# Shaping a nanobody against a plant peptidylprolyl isomerase

The target is a peptidylprolyl isomerase from Pentapetalae, possibly a single domain: MNSLTERDVEKVEEVVLPNGIRYYELRVGGGATPRPGDLVVINVKGSVKGKNGDDQVFVDTFGKRALALVMGSRPYSKGICEGIESVLRNMKAGGKRRVIIPPSLGFGEEGADLGEGLQIPPMATLEYVIEVDRVSIAPA

The starting binder is a nanobody (VHH): QVQLVESGGGLVQVGGSLRLSCVVSGSVSNMFLLGWYRQAPGKRREMVADIFNDGDTYYAGSVKGRFTISRDNAKKTSYLQMNNVKPEDTGVYYCRLLDKRSYWGQGTQVTVSS

In silico complex, binder last:
């Protein structure tokens, strides 16, 4: 059940963060932002941002089972990276962003083998669509 | 094999209107996201508008209120209605599809002249 305080952003602008993440705020969510230990349930669709205009999708939960994450936990779920956790720290339930993750906050120089023919090349820039379904605050 | 073909570009006077179309051919799933992007000479490609398969639409601030994105799923087509165009709208407009892969069209030139 979505928060009644969520709303679409009227004028979408690219935000460039000091750590090199770029994002478009599409919808602002409501409630608290997640902190370490909190449970966050998201839908995510991630692709390698290629130069030839034909990018491979390596993770997609939309229309399937949403992904539950405990903030601060390692190892990351398949297809998830440090950059995603960084972005989630200032998103709220019902929020939606399109996000561009630099290699240093993605899979770095090593890339990743995600299995089943899904490989992230070294130094890949990643693009994700992230939608936050729920933020469950850990007990004090 | 999925292909995206843009059409409708051309020369338009400041304050005028133009409608771009993007036809998707080939086998697709739900066409999760159809978008329009543009690139002016010497600039990087920028978002213009997105329309998701649930009907949600999002616009760059520079075009909000002037441009309208829509989609016709039966025809596998997205449209960009450009109204009240400005010189800064000049550029190559690319259609984007995010489905099981991310696809881009070849682009169509829009030139706004006084």
């Amino acid at each position: 059940m979505n928060s009644l305080t969520e709303r679409d952003v009227e004028k979408v602008e690219e935000v460039v963060l000091p750590n090199g993440i770029r994002y478009y705020e599409l919808r602002v969510g409501g409630g608290a932002t997640p902190r370490p230990g909190d449970l966050v349930v998201i839908n995510v669709k991630g692709s390698v941002k290629g130069k030839n205009g034909d990018d491979q999708v390596f993770v997609d939960t939309f229309g399937k089972r949403a992904l539950a994450l405990v903030m601060g936990s390692r190892p990351y779920s398949k297809g998830i990276c440090e950059g995603i956790e960084s972005v989630l720290r200032n998103m709220k339930a019902g929020g939606k962003r399109r996000v561009i993750i630099p290699p240093s906050l993605g899979f770095g120089e090593e890339g990743a083998d995600l299995g089943e023919g899904l490989q992230i090349p070294p130094m890949a820039t990643l693009e994700y669509v992230i939608e936050v379904d729920r933020v469950s605050i850990a007990p004090a | 094999q999925v292909q995206l073909v843009e059409s409708g570009g051309g020369l338009v006077q400041v304050g005028g209107s133009l409608r771009l179309s993007c036809v998707v051919s080939g086998s697709v799933s739900n066409m999760f996201l159809l978008g329009w992007y543009r690139q002016a000479p010497g600039k990087r490609r920028e978002m213009v508008a997105d329309i998701f398969n649930d009907g949600d639409t999002y616009y760059a601030g520079s075009v909000k209120g002037r441009f309208t994105i829509s989609r016709d799923n039966a025809k596998k087509t997205s449209y960009l209605q450009m109204n009240n165009v400005k010189p800064e709208d000049t550029g190559v407009y690319y259609c984007r599809l995010l489905d099981k892969r991310s696809y881009w069209g070849q682009g169509t030139q829009v030139t706004v002249s006084s």

The site spans strands and loops, mixing the target's nonpolar V12, Y24, L26, F62 and V129 with its charged R27, K45, D55, K96, R98 and E127. The nanobody meets it with all three CDRs and some framework.

Numbering is sequential along each chain, not by an antibody scheme, and residues are the binder's unless assigned to the target. All structures and outcomes here are computed, not measured. Each design mutates the working design, meaning the best so far.

## 1. L98Q, S102N, Y103D

In CDR3, L98 rests on target K45, S102 pairs its backbone with target D55, and Y103 grazes target G53 and D54. The mutations are predicted to be strongly destabilizing for binding. The nanobody docks differently, and none of the new residues makes lasting contact. Losing both packing and backbone pairing may release the loop.

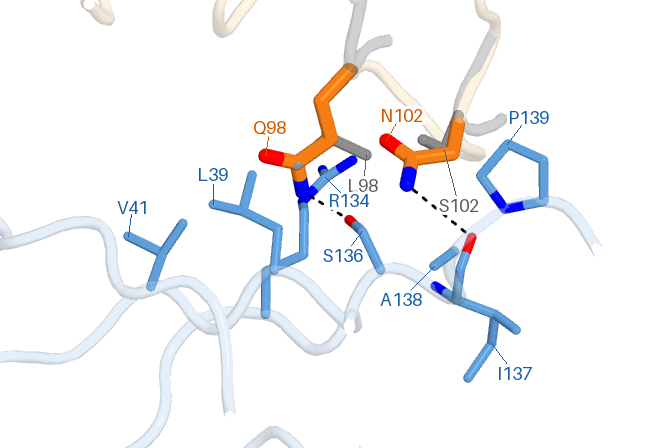
L98Q and S102N near target L39, V41 and I137, with the old binder laid onto the new pose (old side chains gray, new orange, target blue). Each close-up shows one of several predicted models, with close polar atoms joined by dashes; the text counts only contacts that most of the models share.

## 2. F32W, R96N, S102N

F32 in CDR1 lies against target K45, F62 and V129. In CDR3, R96 forms a salt bridge with target E127, and S102 holds target D55. With these mutations in place, predicted engagement is far worse than the working design's. No reliable pose emerges. Tryptophan may crowd its patch, while neutral asparagine cannot replace a salt bridge.

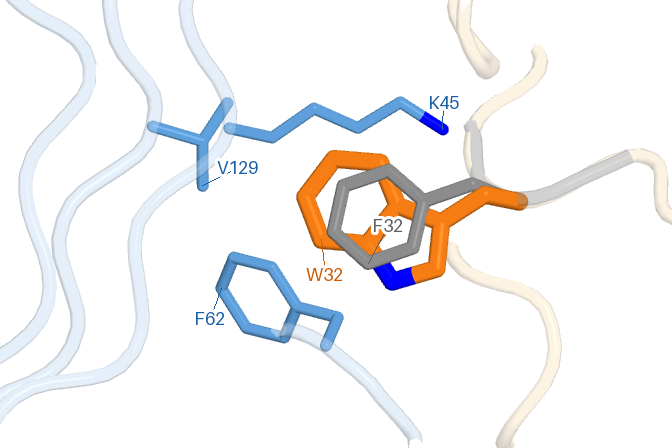
F32W laid onto the earlier pose, beside target K45, F62 and V129.

## 3. F32V, D50T, Y103N

F32 covers the patch around target F62, D50 in CDR2 pairs with target R98, and Y103 makes only glancing contact. The mutant's modelled binding is greatly diminished, and its placement is uncertain. Plausibly, valine covers too little surface and threonine leaves the target arginine without a countercharge.

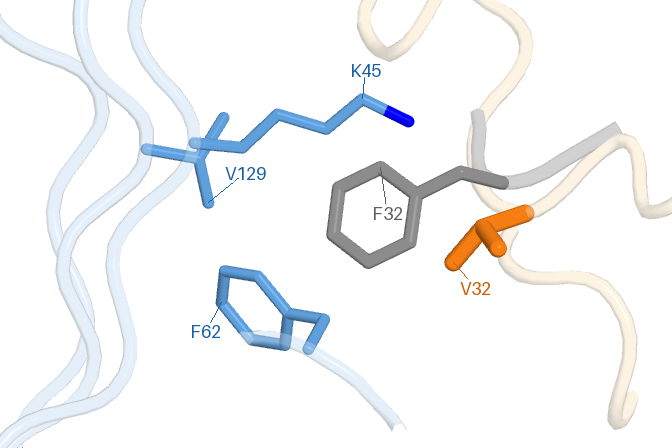
F32V on the earlier pose, with target K45, F62 and V129.

## 4. F32W, K100R

F32 packs against target K45, F62 and V129, whereas K100 in CDR3 just brushes target V57. The variant's predicted grip loosens sharply, with no dependable pose. Because K100R keeps the charge at a marginal contact, the larger ring is the likelier cause, though it is not tested alone.

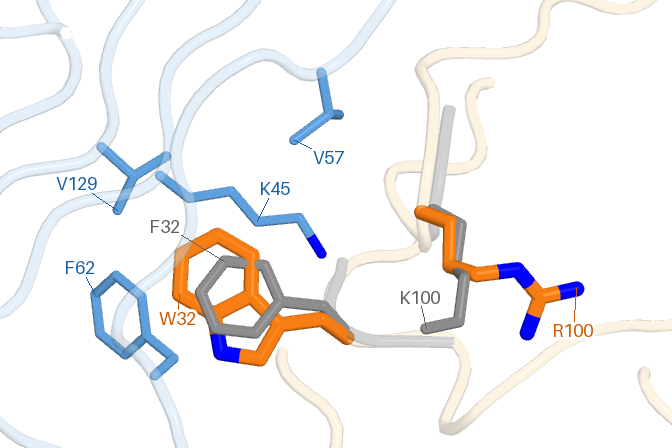
F32W and K100R on the earlier pose, near target K45, V57, F62 and V129.

## 5. F32D, S102T

F32 supplies an aromatic face to target F62 and V129, and S102 sits against target D55. As a result of these mutations, predicted affinity decreases steeply. The complex has no clear arrangement. Burying aspartate probably costs more than nearby target K45 can repay, and branched threonine may disturb the backbone pairing.

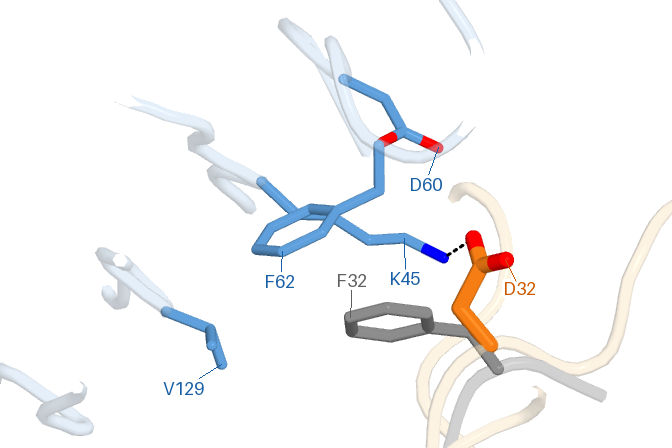
F32D among target K45, D60, F62 and V129.

## 6. D99S, S102N

Both CDR3 residues make backbone hydrogen bonds, D99 with target K45 and S102 with target D55. The computed verdict is heavily destabilizing for binding, and no convincing pose is found. Either replacement could make the same backbone bonds in principle, so the original side chains may help shape the loop.

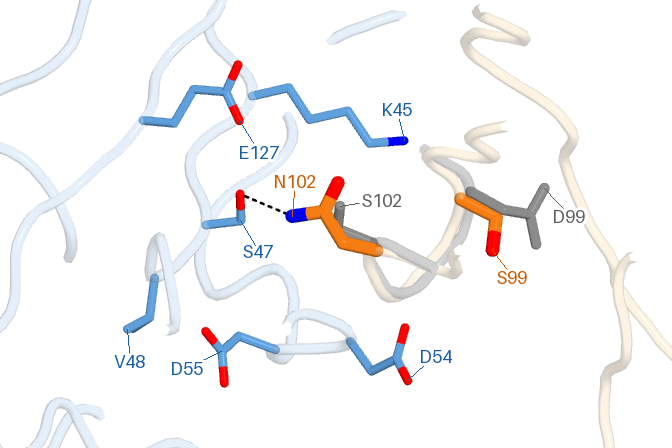
D99S and S102N near target K45, S47, D54 and D55.

## 7. F52Y, Y58R

These CDR2 rings both lean on target L26 and K96. F52 also reaches target V129, while Y58 touches target D8 and hydrogen-bonds to target R27. With both mutations in place, the target is expected to be engaged far less well. The docking is unresolved. An added hydroxyl may be awkward to bury, and arginine may be repelled by target R27 and K96.

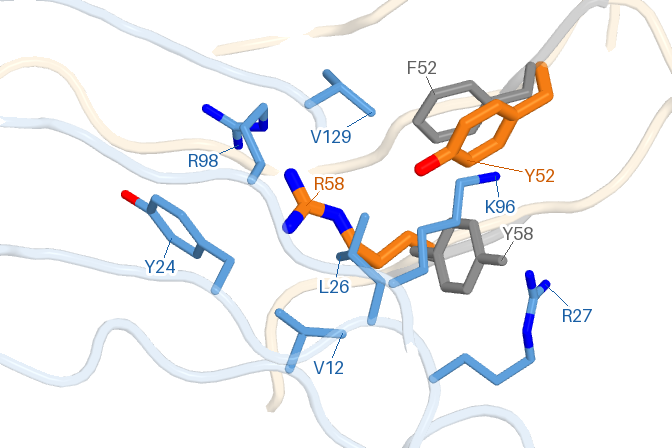
F52Y and Y58R on the earlier pose, with target L26, R27, K96 and V129.

## 8. F32D, T57A, K100V

F32 sits on the target's F62 patch, T57 in CDR2 has no persistent partner, and K100 skims target V57. Predicted binding is much diminished in this mutant, which has no trustworthy pose. As in design 5, a charge on nonpolar surface is a reasonable suspect, although the other mutations may contribute.

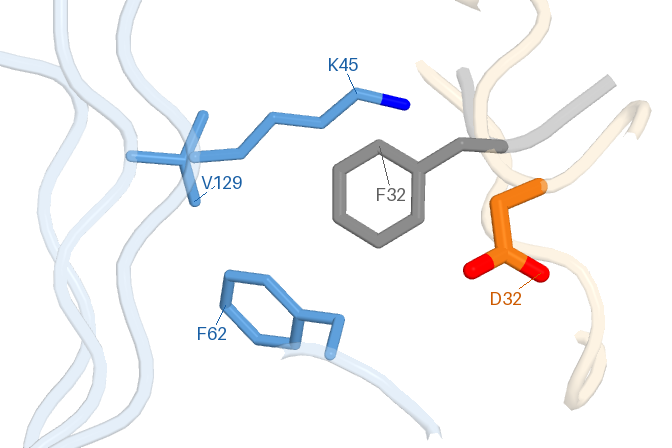
F32D facing target K45, F62 and V129.

## 9. D50E, Y58I, L98W

D50 pairs with target R98, Y58 contacts target D8, L26, R27 and K96, and L98 touches target K45. The predicted grip tightens, and this variant becomes the working design.

In a shifted pose, E50 keeps the salt bridge and I58 meets target Y24, L26 and R98. W98 spreads across target K45 to S47, V57 and E127 to V129. New salt bridges link binder D54 to target R27 and K96, and binder R96 to target D55. In the framework, Y37 loses its hydrogen bond to target R98, and R44 leaves both target E14 and the like-charged target R22. Glutamate's reach or tryptophan's breadth could explain the gain, but this design cannot separate the mutations.

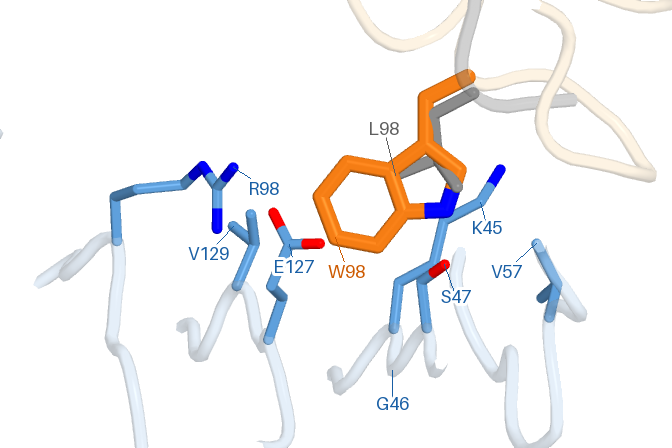
L98W against target K45, S47, V57, E127 and V129.

## 10. R96I, D99E

R96 now bridges target D55 and E127 while lying near the positive target R98, and D99 bonds through its backbone to target K45. As a result of the mutations, computed affinity falls far below the working design's.

E99 keeps the backbone bond, but I96 hardly reaches target R98. The pose moves, restoring the Y37 hydrogen bond while drawing F52 off target L26 and V129. The arginine's salt bridges seem to outweigh the repulsion it carries.

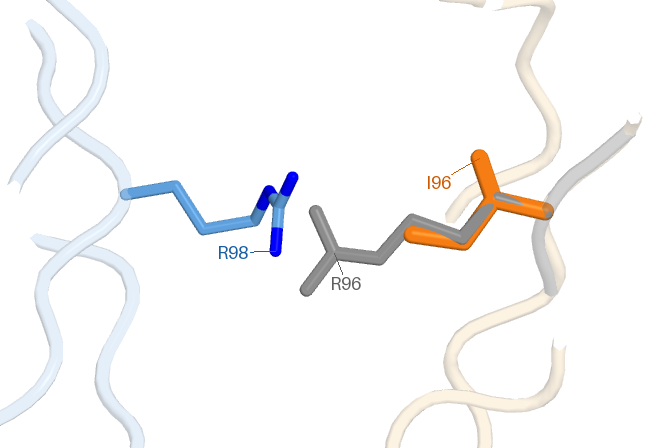
R96I beside target R98, with the old binder laid onto the new pose.

## 11. L33Y, I58F

L33 in CDR1 lightly touches target R98, and I58 rests on target Y24, L26 and R98. The pair is predicted to be severely destabilizing for binding. Y33 remains marginal, while F58 spreads over target K11 to E13 and Y24 to L26 in a shifted pose. These broader contacts do not explain the loss.

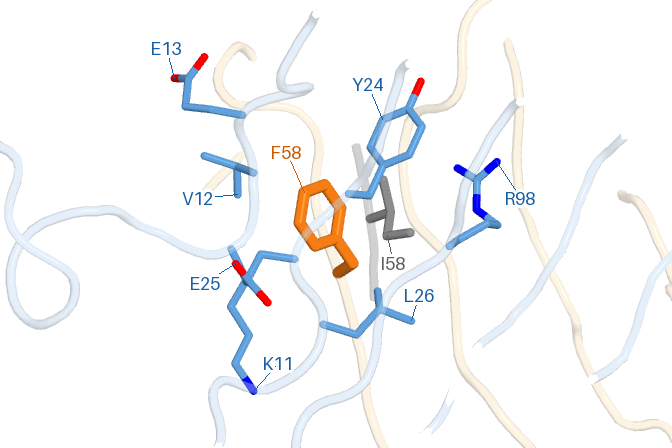
I58F near target K11, V12, Y24 and L26.

## 12. F32N, E50D, I58L

F32 covers target F62 and V129, E50 pairs with target R98, and I58 packs beside that arginine. With these mutations in place, modelled engagement is far poorer than the working design's, and the pose is indeterminate. A small polar amide probably substitutes badly for the ring, and the shorter acid may add to the cost.

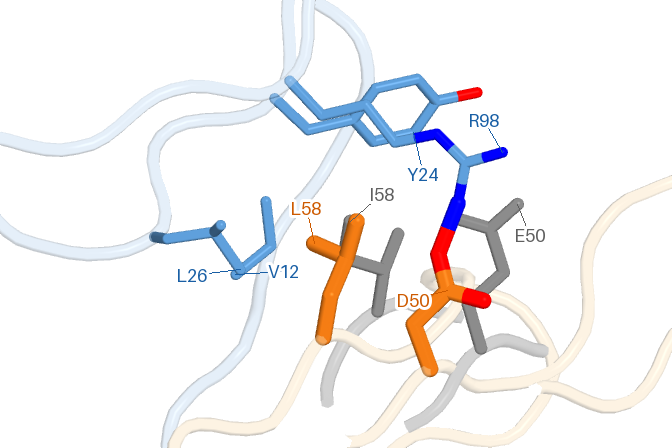
E50D and I58L with target V12, Y24, L26 and R98.

## 13. E50W, I58F, S102K

E50 and I58 both meet target R98, while S102 hydrogen-bonds to target D55. The mutant's expected binding is drastically diminished, with no credible docking. Each replacement adds bulk, and tryptophan removes the arginine's countercharge, so crowding and lost attraction are both plausible.

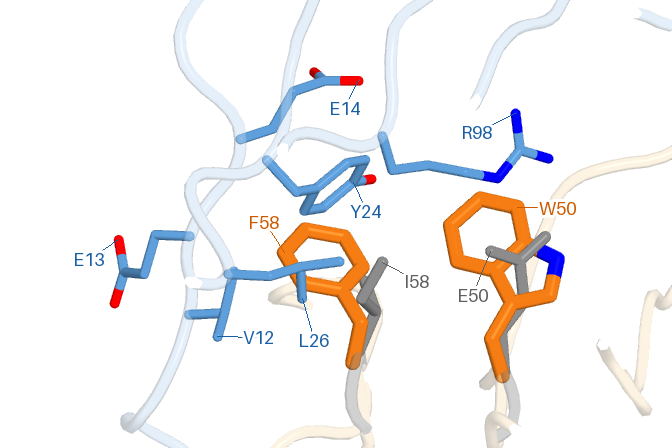
E50W and I58F on the earlier pose, near target V12, Y24, L26 and R98.

## 14. R96Y, W98F, S102H

R96 pairs with target D55 and E127, W98 covers the surface around target K45 and V129, and S102 holds target D55. The modelled grip loosens greatly. In a different pose, Y96 lies on target R98, F98 on target K45, S47 and V129, and H102 on target E127, with a hydrogen bond to target S47. These contacts apparently cannot make up for the lost salt bridges.

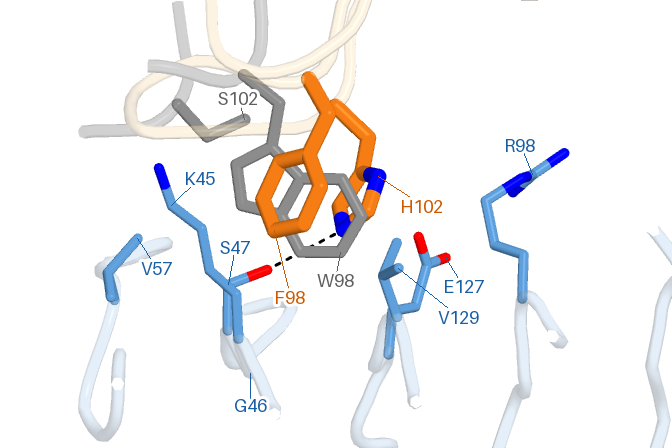
W98F and S102H among target K45, S47, E127 and V129.

## 15. I58Y, W98L

I58 packs against target Y24, L26 and R98, and W98 spans the surface from target K45 to V129. As a result of restoring both starting residues, predicted affinity increases. This becomes the working design, carrying E50 forward.

Y58 regains target D8 and K96 and its hydrogen bond to target R27, while L98 keeps only target K45. As the pose shifts, M47 packs against target V12 and Y59 pairs with that residue's backbone. Binder D54 loses its salt bridges, and D56 loses its link to target K96. The recovered hydrogen bonds may matter more than tryptophan's wide footprint, though the two reversions are not tested separately.

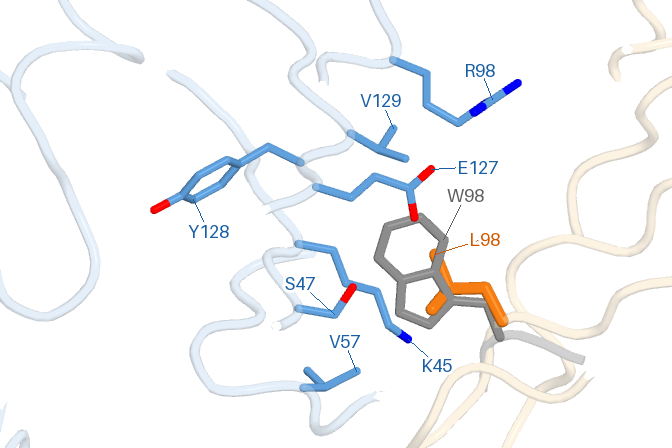
W98L beside target K45, V57, E127 and V129.

## 16. F32Q, L98V

F32 and L98 both press on target K45, with F32 also covering target F62 and V129. The predicted effect on binding is strongly destabilizing, and the nanobody cannot be placed with confidence. A polar amide and a shorter branch probably give the lysine's hydrocarbon stem too little cover.

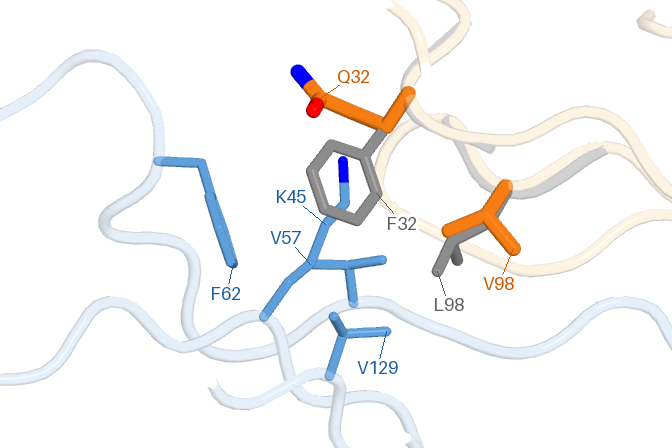
F32Q and L98V on the earlier pose, with target K45, V57, F62 and V129.

## 17. F52E, R96N

F52 lies on target L26, K96 and V129, and R96 pairs with target E127. With these mutations in place, the target is predicted to be engaged far more weakly. No clear pose results. Glutamate might attract target K96, but losing both ring packing and a salt bridge likely dominates.

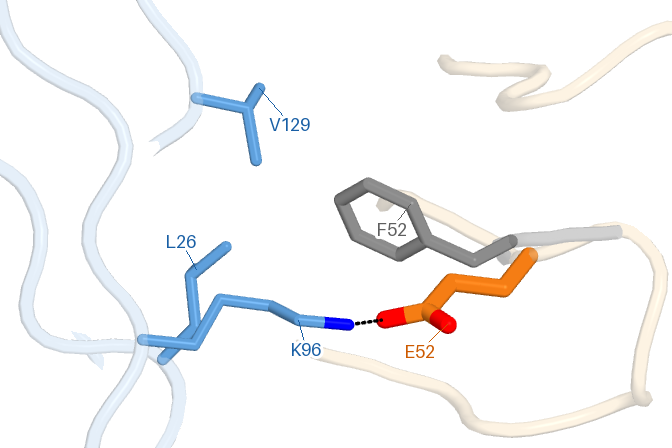
F52E facing target L26, K96 and V129.

## 18. L33N, Y59V, L98I

L33 brushes target R98, Y59 in CDR2 pairs its backbone with target V12, and L98 rests on target K45. Computed binding is greatly diminished in this mutant, and its pose is unsettled. The contacts offer no clear cause, although changed packing within the nanobody is possible.

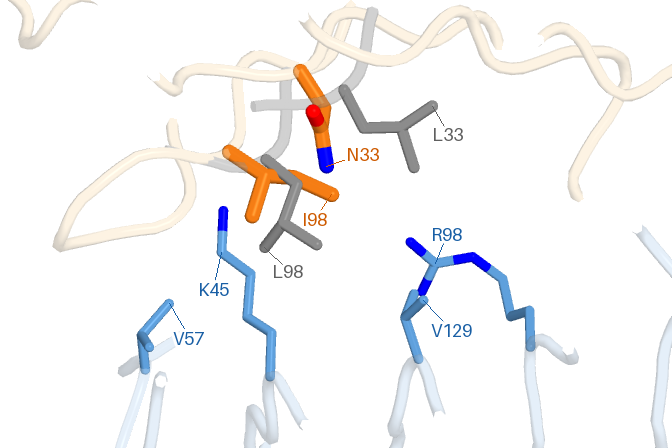
L33N and L98I near target K45, V57, R98 and V129.

## The final design and what the target wants

The best design overall is design 15: QVQLVESGGGLVQVGGSLRLSCVVSGSVSNMFLLGWYRQAPGKRREMVAEIFNDGDTYYAGSVKGRFTISRDNAKKTSYLQMNNVKPEDTGVYYCRLLDKRSYWGQGTQVTVSS

It differs from the start only by D50E, so that mutation accounts for its large predicted improvement over the starting nanobody. Both acids pair with target R98. Glutamate's extra methylene may allow a more relaxed salt bridge, but the contacts alone do not explain the size of the gain.

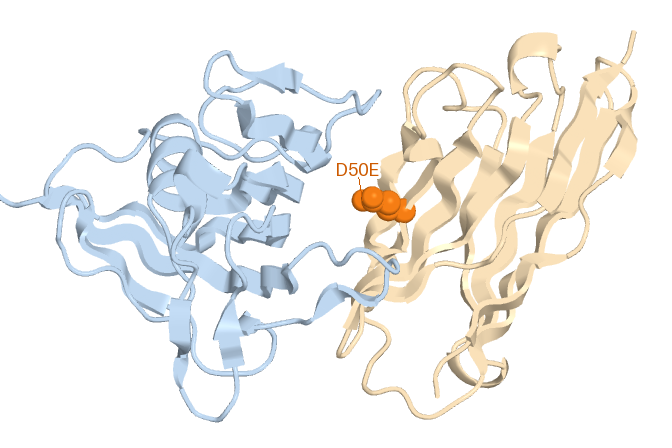
The final complex, with the target pale blue, the binder pale orange and the D50E side chain as orange spheres.

The predictions favor glutamate at position 50, opposite target R98, with aromatic packing around it. F32 covers target K45, F62 and V129, F52 covers target L26, K96 and V129, and Y58 combines packing with a hydrogen bond to target R27. In CDR3, they favor a positive R96 for target E127, a nonpolar L98 for target K45 and a small S102 for target D55. Backbone hydrogen bonds from Y59 and G61 to target V12, D99 to target K45 and S102 to target D55 complete the interface.

The predictions disfavor designs that resize F32, make F32 or F52 more polar, remove the charge at 50 or 96, or enlarge S102. Those mutations always come with others, so these cautions are less certain than the preference for E50. A broader footprint at position 58 or 98 is not by itself a sign of better predicted binding.